# Mutating an antibody Fv against a halobacterial DUF7344 domain

A largely helical surface that mixes carboxylates with aromatic and aliphatic side chains poses a double problem: a binder must cover the nonpolar groups without stranding the charges between them. The target here, a DUF7344 domain-containing protein from Halobacteria, presents such a surface to an antibody Fv.

Target sequence: MMENVTHEDEDNQLSNDVLFDVLSHERRRFALYCLKRYQTPISLVDLADEVARLEYDAETPLQVSGEDVKEIYLHLYHSHIPRMEEANLLKYSQENDTVYLKSDISDLKPGKFI

Starting Fv: VH: EVQLVQSGAEVKKPGASVKVSCKASGYTSTIPFIYWVRQAPGQGLEWIGEIYPQRGYTNFNEKFKSRATLTVDTSTSTAYLELSSLRSEDTAVYYCARGFSLIYWGQGTLVTVSS VL: DIQMTQSPSSLSASVGDRVTITCKASQNVGSALAWFQQKPGKAPKGLIYSGSRLQSGVPSRFSGSGSGTDFTLTISSLQPEDFATYYCQQGNGNPWTFGQGTKVEIK

Predicted structure:
Amino acid sequence: MMENVTHEDEDNQLSNDVLFDVLSHERRRFALYCLKRYQTPISLVDLADEVARLEYDAETPLQVSGEDVKEIYLHLYHSHIPRMEEANLLKYSQENDTVYLKSDISDLKPGKFI
Amino acid sequence: EVQLVQSGAEVKKPGASVKVSCKASGYTSTIPFIYWVRQAPGQGLEWIGEIYPQRGYTNFNEKFKSRATLTVDTSTSTAYLELSSLRSEDTAVYYCARGFSLIYWGQGTLVTVSS
Amino acid sequence: DIQMTQSPSSLSASVGDRVTITCKASQNVGSALAWFQQKPGKAPKGLIYSGSRLQSGVPSRFSGSGSGTDFTLTISSLQPEDFATYYCQQGNGNPWTFGQGTKVEIK
Repeated sequence: MMENVTHEDEDNQLSNDVLFDVLSHERRRFALYCLKRYQTPISLVDLADEVARLEYDAETPLQVSGEDVKEIYLHLYHSHIPRMEEANLLKYSQENDTVYLKSDISDLKPGKFI
Repeated sequence: EVQLVQSGAEVKKPGASVKVSCKASGYTSTIPFIYWVRQAPGQGLEWIGEIYPQRGYTNFNEKFKSRATLTVDTSTSTAYLELSSLRSEDTAVYYCARGFSLIYWGQGTLVTVSS
Repeated sequence: DIQMTQSPSSLSASVGDRVTITCKASQNVGSALAWFQQKPGKAPKGLIYSGSRLQSGVPSRFSGSGSGTDFTLTISSLQPEDFATYYCQQGNGNPWTFGQGTKVEIK
């Protein structure tokens, strides 16, 4: 049984239902794993490269074609990042094209979601 | 702030080539995709193609693929569009843009192709 | 290629009017739809991205709705600075394509 995640203020609170909904999609799980493992802020294109590496089980992101990475970037940009931001897991800066993991989520172990 | 500054207007004869530059500034991270769009006088917008310099990836609207070349000089953060075998219907303002929803646009470069 | 068809091609309106512009894609583009404003001699300016998300610095009188194939840009109360040409753009399929534009003119 998953433990409830409790936060000190409402801006950082996540319900178990919201977390399960966000994590129901594999690409969002890969994205969160990358954000936890690597320093943030990270550019969305670099995040897409790393998500591509994981999805294709490649040694480096450069082993995945640019067209496949663009597809991942497209879906992150238009769907997954906005949904994760609405769920208060991260913040996205349009100006810098960068993703910031929310600080209270940084305590979650990255391997738990893959 | 992010800025895209393009080279000045060009006048060319049919059959010539043109090379438009687009210098990106104001970034603190990896240079992402650079997009090229044109607009003929009194007409709508037409996507030419894109380049992702980190991967050497380019992709083109098939209409331009045989005549267009996209490059980036990463040391100067400058993207280039070269269009060869120019025709009068290539007369247009050429824009560079960046951001996946084309958030930032250069000021445009008018290319006039006439005898 | 995914065709983007805007309606209407032009309209005349007065300051304070509610303006609605539609954009229909020939194929499903998900939420990969943006709206731009362009004034003569200027580069396009982004208004809406991902179908309904307002760009930073864009007044809240602009809104976007829709997904898939049918999208709408709404200006809730037209202002003098809003007289321009508006374009939709899909960013899902290659090539990326734009609607033909909608010119909003003062009545």

All structures and binding effects described here are computed, not measured. Numbering is sequential along each chain. Antibody residues are labelled heavy or light, and unlabelled residues belong to the target. Each mutant is built on the current lead, initially the starting Fv, and compared with it.

## Heavy Ile103Gly + light Ser31Thr

Heavy Ile103, in CDR-H3, rests against Gln94, while light Ser31, in CDR-L1, hydrogen-bonds to the His78 backbone. The double substitution is predicted to enhance affinity and becomes the current lead. Light Thr31 keeps the backbone bond. Heavy Gly103 makes no steady contact, but heavy Tyr104 now reaches Gln94 and the Glu95 backbone. Removing bulk may let the loop settle, although neither mutation is isolated.

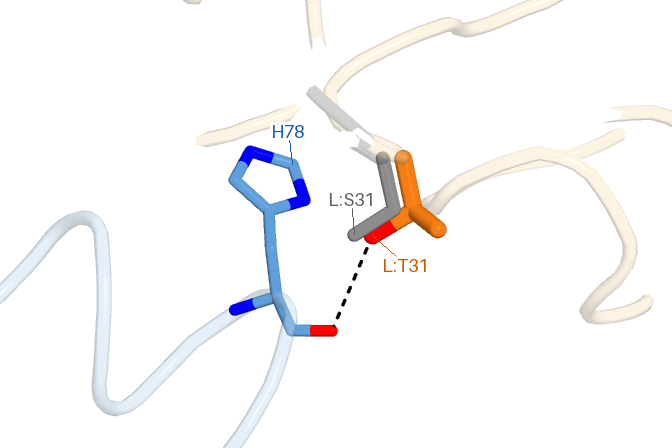
Light Ser31Thr beside His78, with the old side chain gray, the new one orange and target residues blue. Each close-up shows one of several predicted models, with close polar atoms joined by dashes; the description keeps to bonds found in a majority of the models.

## Light Asn92Tyr

Light Asn92, in CDR-L3, only grazes Leu74. Carrying tyrosine here, the Fv is predicted to bind better, and the mutation is retained. The ring packs against Leu74, plausibly covering this nonpolar side chain better than a small amide can.

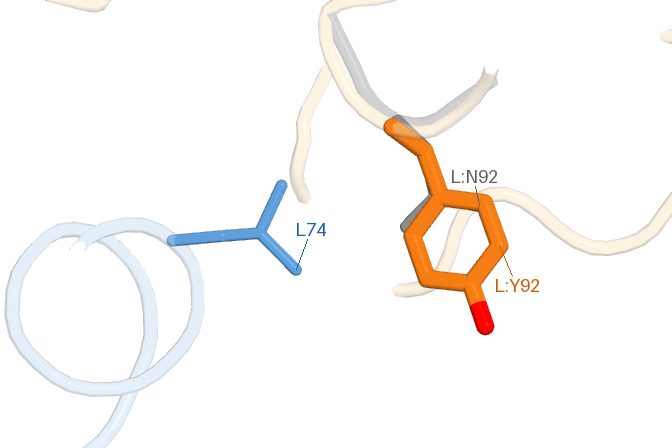
Light Asn92Tyr beside Leu74.

## Heavy Ser101Pro

Heavy Ser101, in CDR-H3, lies against Tyr77 and hydrogen-bonds to it. Taken on its own, proline appears to disfavor binding strongly in the prediction. No reliable pose emerges, so the cause is uncertain, but proline both removes the hydroxyl and constrains the backbone.

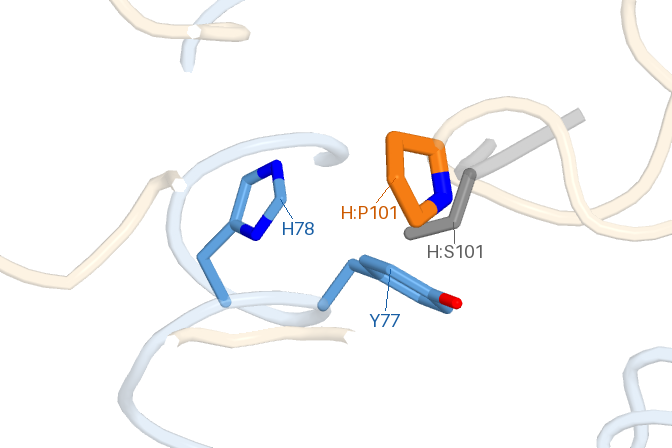
Heavy Ser101Pro with Tyr77 and His78.

## Heavy Arg55Ile + heavy Tyr57His + heavy Phe100Tyr

In CDR-H2, heavy Arg55 forms a salt bridge with Asp49, bonds to the Pro61 and Val64 backbones and touches Leu62 and Val69, while heavy Tyr57 covers Gly66 and Glu67. Heavy Phe100 contacts Lys70, Tyr73, Leu74, Tyr77 and His78. The substitutions sharply reduce predicted affinity, and the complex cannot be modelled with confidence. Isoleucine can make none of the arginine's side-chain bonds, which is one possible cause.

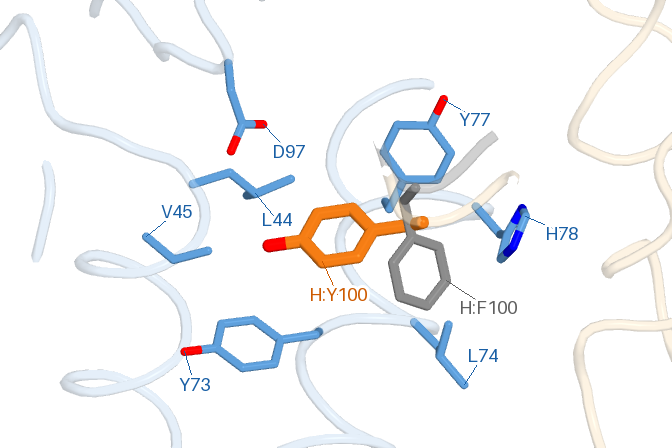
Heavy Phe100Tyr among Tyr73, Leu74, Tyr77 and His78.

## Heavy Thr30His + heavy Arg55Tyr + light Ser50Tyr

Heavy Thr30, in CDR-H1, touches Val45 and bonds to Asp46; heavy Arg55 pairs with Asp49; light Ser50, in CDR-L2, bonds to His78. With these mutations, the Fv is expected to bind far worse. Heavy His30 and heavy Tyr55 both bond to Asp49, and light Tyr50 lies against Tyr77 and Pro82. The new contacts probably fail to repay the lost salt bridge and the lost bonds to Pro61, Val64 and His78.

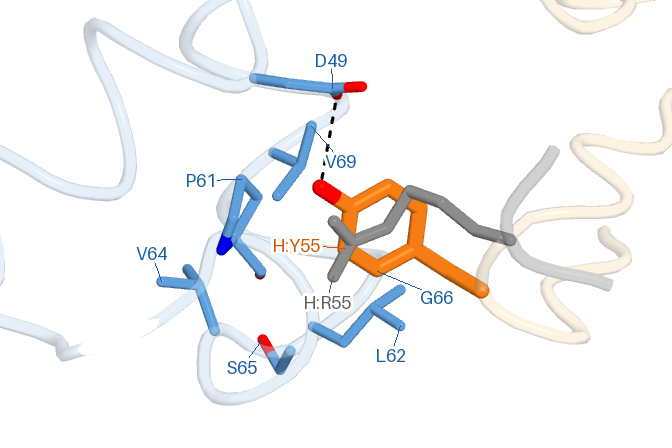
Heavy Arg55Tyr near Asp49, Pro61, Leu62 and Val69.

## Heavy Gly99Asp + heavy Phe100Pro + light Gly30Asp

Heavy Gly99 and light Gly30 have no steady contacts, whereas heavy Phe100 spans the helix from Lys70 to His78. Together, the mutations appear to favor binding in the model, and this mutant becomes the current lead. Heavy Asp99 hydrogen-bonds to Tyr77 and Gln94, and heavy Pro100 still covers Tyr73, Leu74 and Tyr77. Light Asp30 makes no steady contact, and light Tyr92 loses its packing on Leu74. Proline may stiffen the loop while aspartate accepts hydrogen bonds, but their contributions cannot be separated.

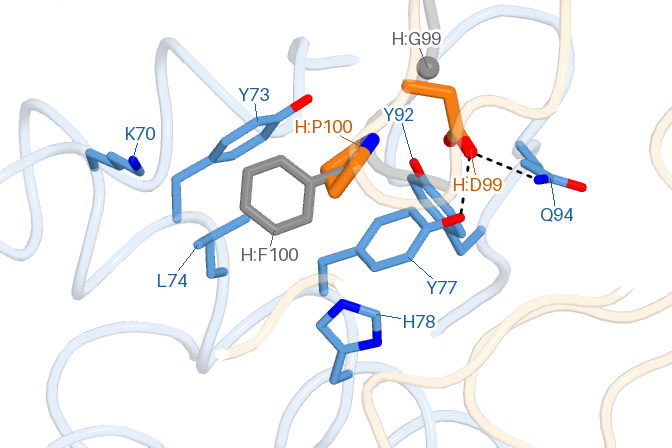
Heavy Phe100Pro and heavy Gly99Asp with Tyr73, Leu74, Tyr77 and Gln94.

## Heavy Arg55Tyr + heavy Ser101Arg + heavy Tyr104Asp

Heavy Arg55 engages Asp49 and nearby backbone, heavy Ser101 bonds to Tyr77, and heavy Tyr104 lies on Gln94 and Glu95. The triple substitution greatly reduces predicted affinity and yields no dependable pose. Any of the three could be responsible; besides removing two polar anchors, the mutant may place a carboxylate near Glu95.

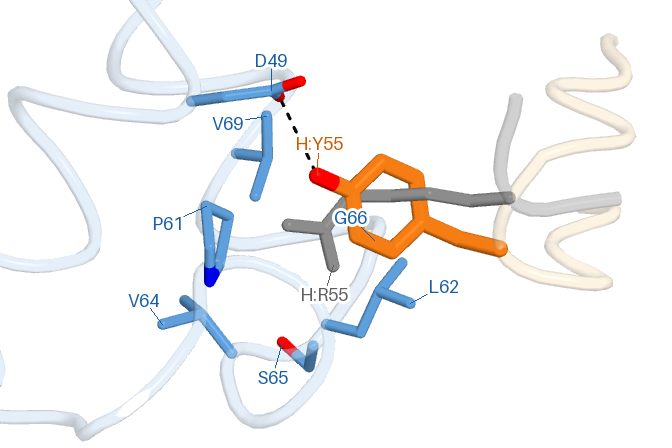
Heavy Arg55Tyr with Asp49, Pro61 and Val64.

## Heavy Ser101Pro beside heavy Pro100

Heavy Ser101 still bonds to Tyr77 in the remodelled loop. Carrying proline instead, the Fv is predicted to bind worse than the current lead. Heavy Pro101 touches Tyr73, Leu74 and Tyr77, but the hydrogen bond disappears and the pose shifts. Heavy Asp99 approaches the like-charged Asp97 and heavy Thr30 leaves Val45 and Asp46, suggesting that a local change disturbs the wider interface.

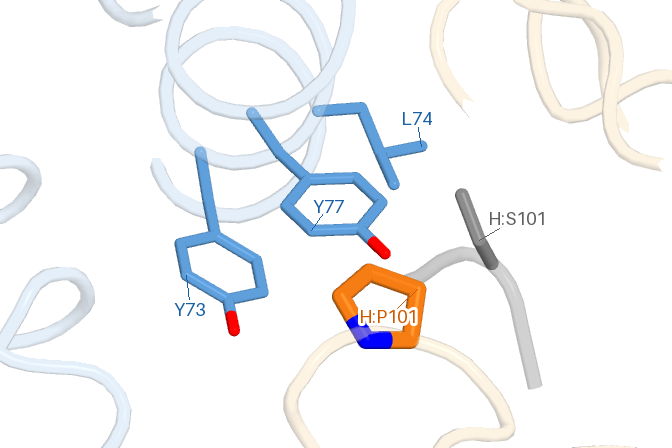
Heavy Ser101Pro with Tyr73, Leu74 and Tyr77, the old binder laid onto the new pose.

## Heavy Ile31Asp + light Gly91Tyr

Heavy Ile31 has no steady partner, and light Gly91, in CDR-L3, only brushes Leu74 and His78. The pair appears strongly unfavorable for computed binding. Light Tyr91 packs against Tyr77 and His78, while heavy Asp99 loses its bond to Tyr77. The ring may crowd CDR-H3, though heavy Asp31, which makes no steady contact, could also contribute.

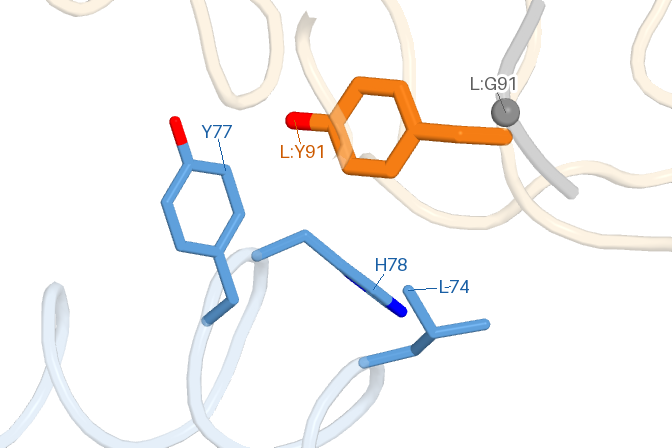
Light Gly91Tyr near Leu74, Tyr77 and His78.

## Heavy Tyr52Arg

Heavy Tyr52, in CDR-H2, packs against Val45 and Asp49 and bonds to the latter. The substitution is neutral with respect to predicted affinity and is not retained. Arginine forms a salt bridge with Asp49 but gives up the packing, so the two effects may cancel.

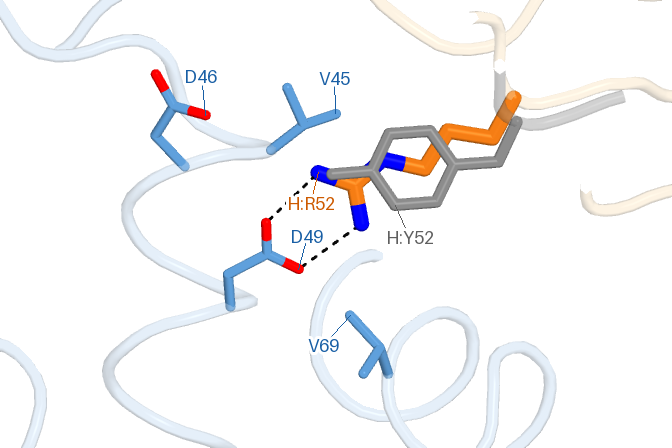
Heavy Tyr52Arg near Val45, Asp46 and Asp49.

## Heavy Ser101Pro + light Gly91Tyr

Heavy Ser101 bonds to Tyr77, and light Gly91 lies at the edge of Leu74 and His78. Carrying both mutations, the Fv is expected to bind worse. Heavy Pro101 contacts Tyr73 and Tyr77 and light Tyr91 contacts His78, but heavy positions 99 and 101 both lose their bonds to Tyr77. Extra packing again seems a poor exchange for these bonds.

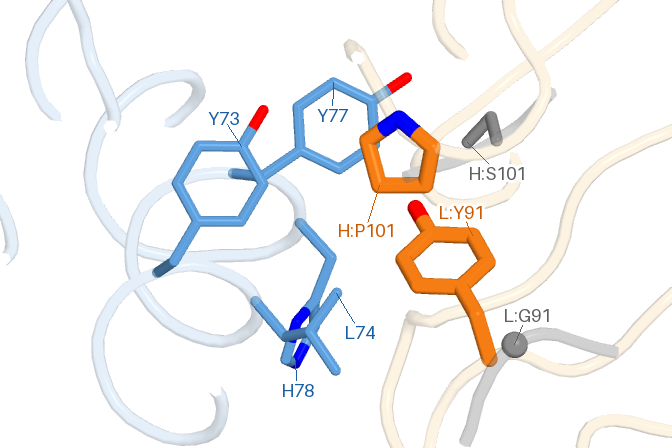
Heavy Ser101Pro and light Gly91Tyr with Tyr73, Leu74, Tyr77 and His78.

## Heavy Tyr35Phe + light Arg53Lys

Heavy Tyr35, in CDR-H1, skims Tyr73. Light Arg53, in CDR-L2, rests on Pro82 and forms salt bridges with Glu85 and Glu86. Together, these conservative mutations appear to disfavor binding in the model. Heavy Phe35 has no steady contact, and light Lys53 keeps Pro82 and Glu85 but loses Glu86. Arginine's broad guanidinium may span two carboxylates better, although the missing tyrosine hydroxyl could also matter.

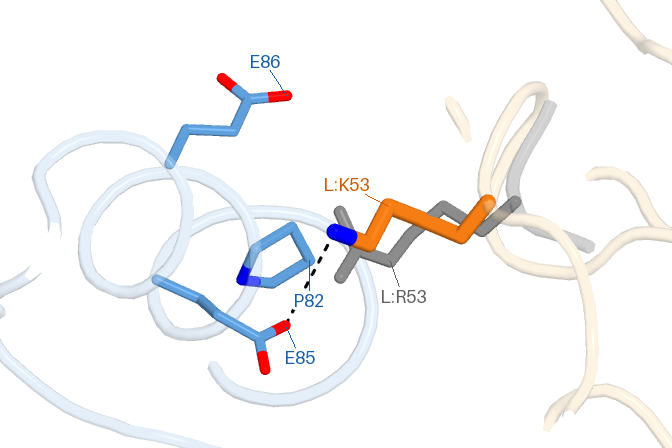
Light Arg53Lys with Pro82, Glu85 and Glu86.

## Light Tyr49Asn

Light Tyr49, a framework residue, packs against Tyr77 and Gln94. The substitution leaves predicted affinity about the same, and the current lead stands. Asparagine scarcely reaches either partner, so the ring seems dispensable. Light Arg53 also loses Glu86 here, which cautions against blaming that bridge alone for the preceding result.

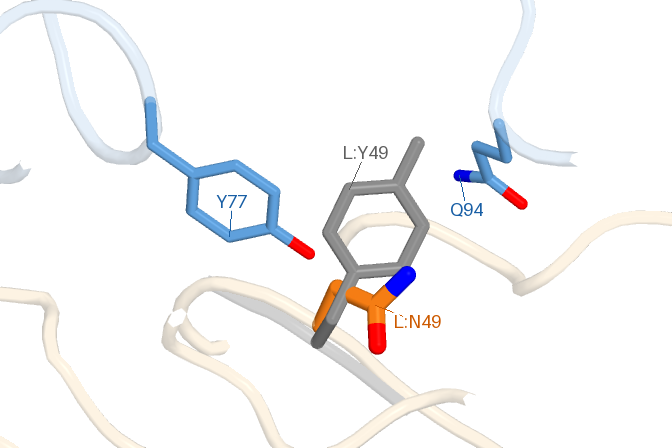
Light Tyr49Asn beside Tyr77 and Gln94.

## Heavy Pro32Val + heavy Tyr57Leu + light Tyr49Phe

Heavy Pro32 touches Val45, heavy Tyr57 covers Gly66, Glu67 and Lys70, and light Tyr49 meets Tyr77 and Gln94. With these mutations, the Fv is predicted to bind far worse. The new residues keep all these partners except Gly66, but heavy Thr30 loses Val45 and Asp46. Since light position 49 tolerates asparagine, the heavy mutations are likelier causes, perhaps through a loosened CDR-H1.

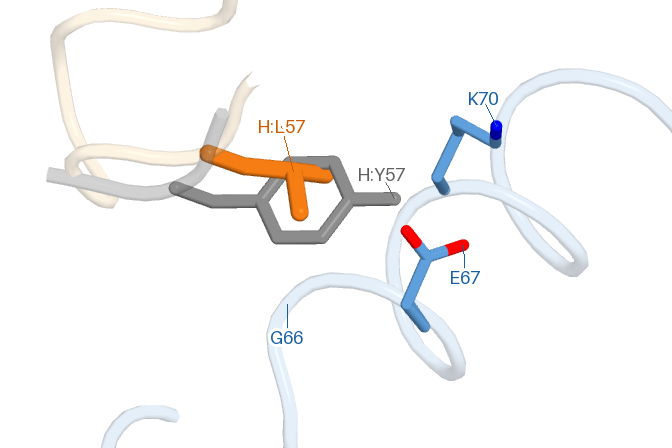
Heavy Tyr57Leu beside Gly66, Glu67 and Lys70.

## Heavy Tyr52Arg + heavy Gln54Val + heavy Ser101Gly

Heavy Tyr52 and heavy Gln54 both bond to Asp49, and heavy Ser101 bonds to Tyr77. The combination appears to disfavor modelled binding strongly. The pose shifts: heavy Arg52 pairs with Asp49, but heavy Val54 loses steady contact and heavy Gly101 hardly meets Tyr77. Because heavy Tyr52Arg is neutral alone, the two other lost hydrogen bonds are the more plausible explanation.

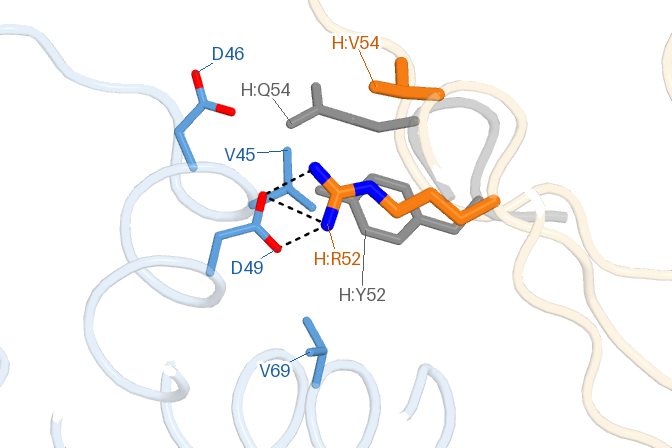
Heavy Tyr52Arg and heavy Gln54Val near Val45, Asp46 and Asp49.

## Heavy Gly103Ser

Heavy Gly103 makes only a glancing contact with Gln94. The substitution is predicted to be neutral and is not carried forward. Serine bonds to Gln94 while heavy Asp99 loses its own bond there, so one partner apparently just replaces another.

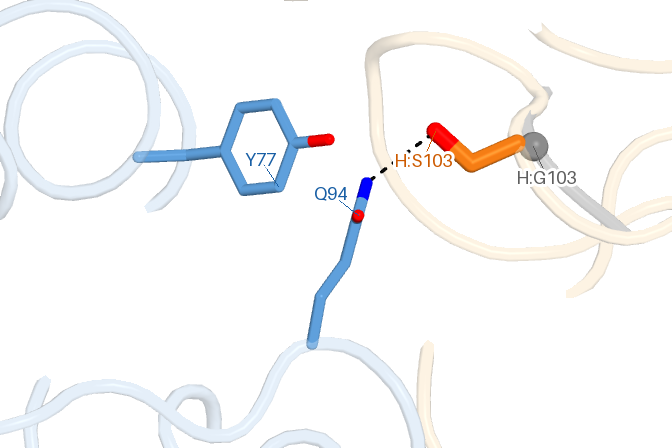
Heavy Gly103Ser near Tyr77 and Gln94.

## What the target asks of a binder

The best design carries heavy Gly99Asp + Phe100Pro + Ile103Gly and light Gly30Asp + Ser31Thr + Asn92Tyr. It has a confidently modelled interface and is predicted to bind far better than the starting Fv.

Final Fv: VH: EVQLVQSGAEVKKPGASVKVSCKASGYTSTIPFIYWVRQAPGQGLEWIGEIYPQRGYTNFNEKFKSRATLTVDTSTSTAYLELSSLRSEDTAVYYCARDPSLGYWGQGTLVTVSS VL: DIQMTQSPSSLSASVGDRVTITCKASQNVDTALAWFQQKPGKAPKGLIYSGSRLQSGVPSRFSGSGSGTDFTLTISSLQPEDFATYYCQQGYGNPWTFGQGTKVEIK

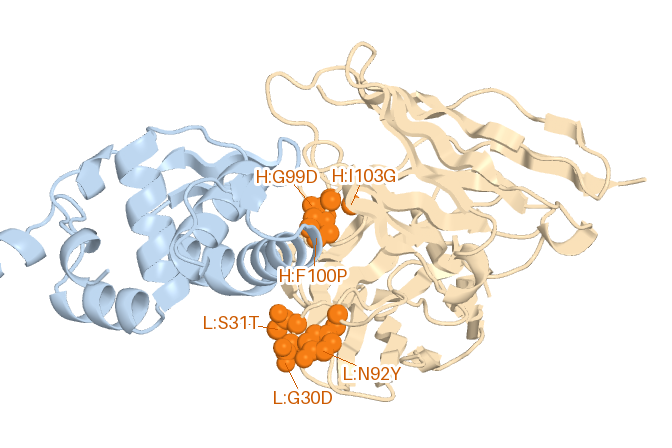
The final complex, with the target pale blue, the binder pale orange and side chains that differ from the start as orange spheres.

The predictions favor positive charge at both acidic ends of the site: heavy Arg55 at Asp49 and light Arg53 at Glu85 and Glu86. Around Val45, Asp46 and Asp49, they favor keeping heavy Thr30 and Gln54 as hydrogen-bond donors, with tyrosine or arginine at heavy position 52. Heavy Glu50, Phe33 and Tyr57 surround Lys70 in the final model. Most of these preferences rest on combined mutations or on modelled contacts alone.

At the centre, the predictions favor compact CDR-H3 residues: heavy Pro100 over Tyr73, Leu74 and Tyr77, flanked by heavy Asp99 and Ser101 bonding to Tyr77, with glycine or serine at heavy position 103. Light Thr31 and Ser50 supply small hydrogen-bonding partners for His78. Light Tyr92 helps when introduced, although its Leu74 contact does not persist, and light position 49 is permissive.

The clearest mutation to avoid is proline at heavy position 101. The predictions also discourage replacing heavy Arg55 with an uncharged residue, and adding bulk near Tyr77 and His78 at the expense of existing hydrogen bonds.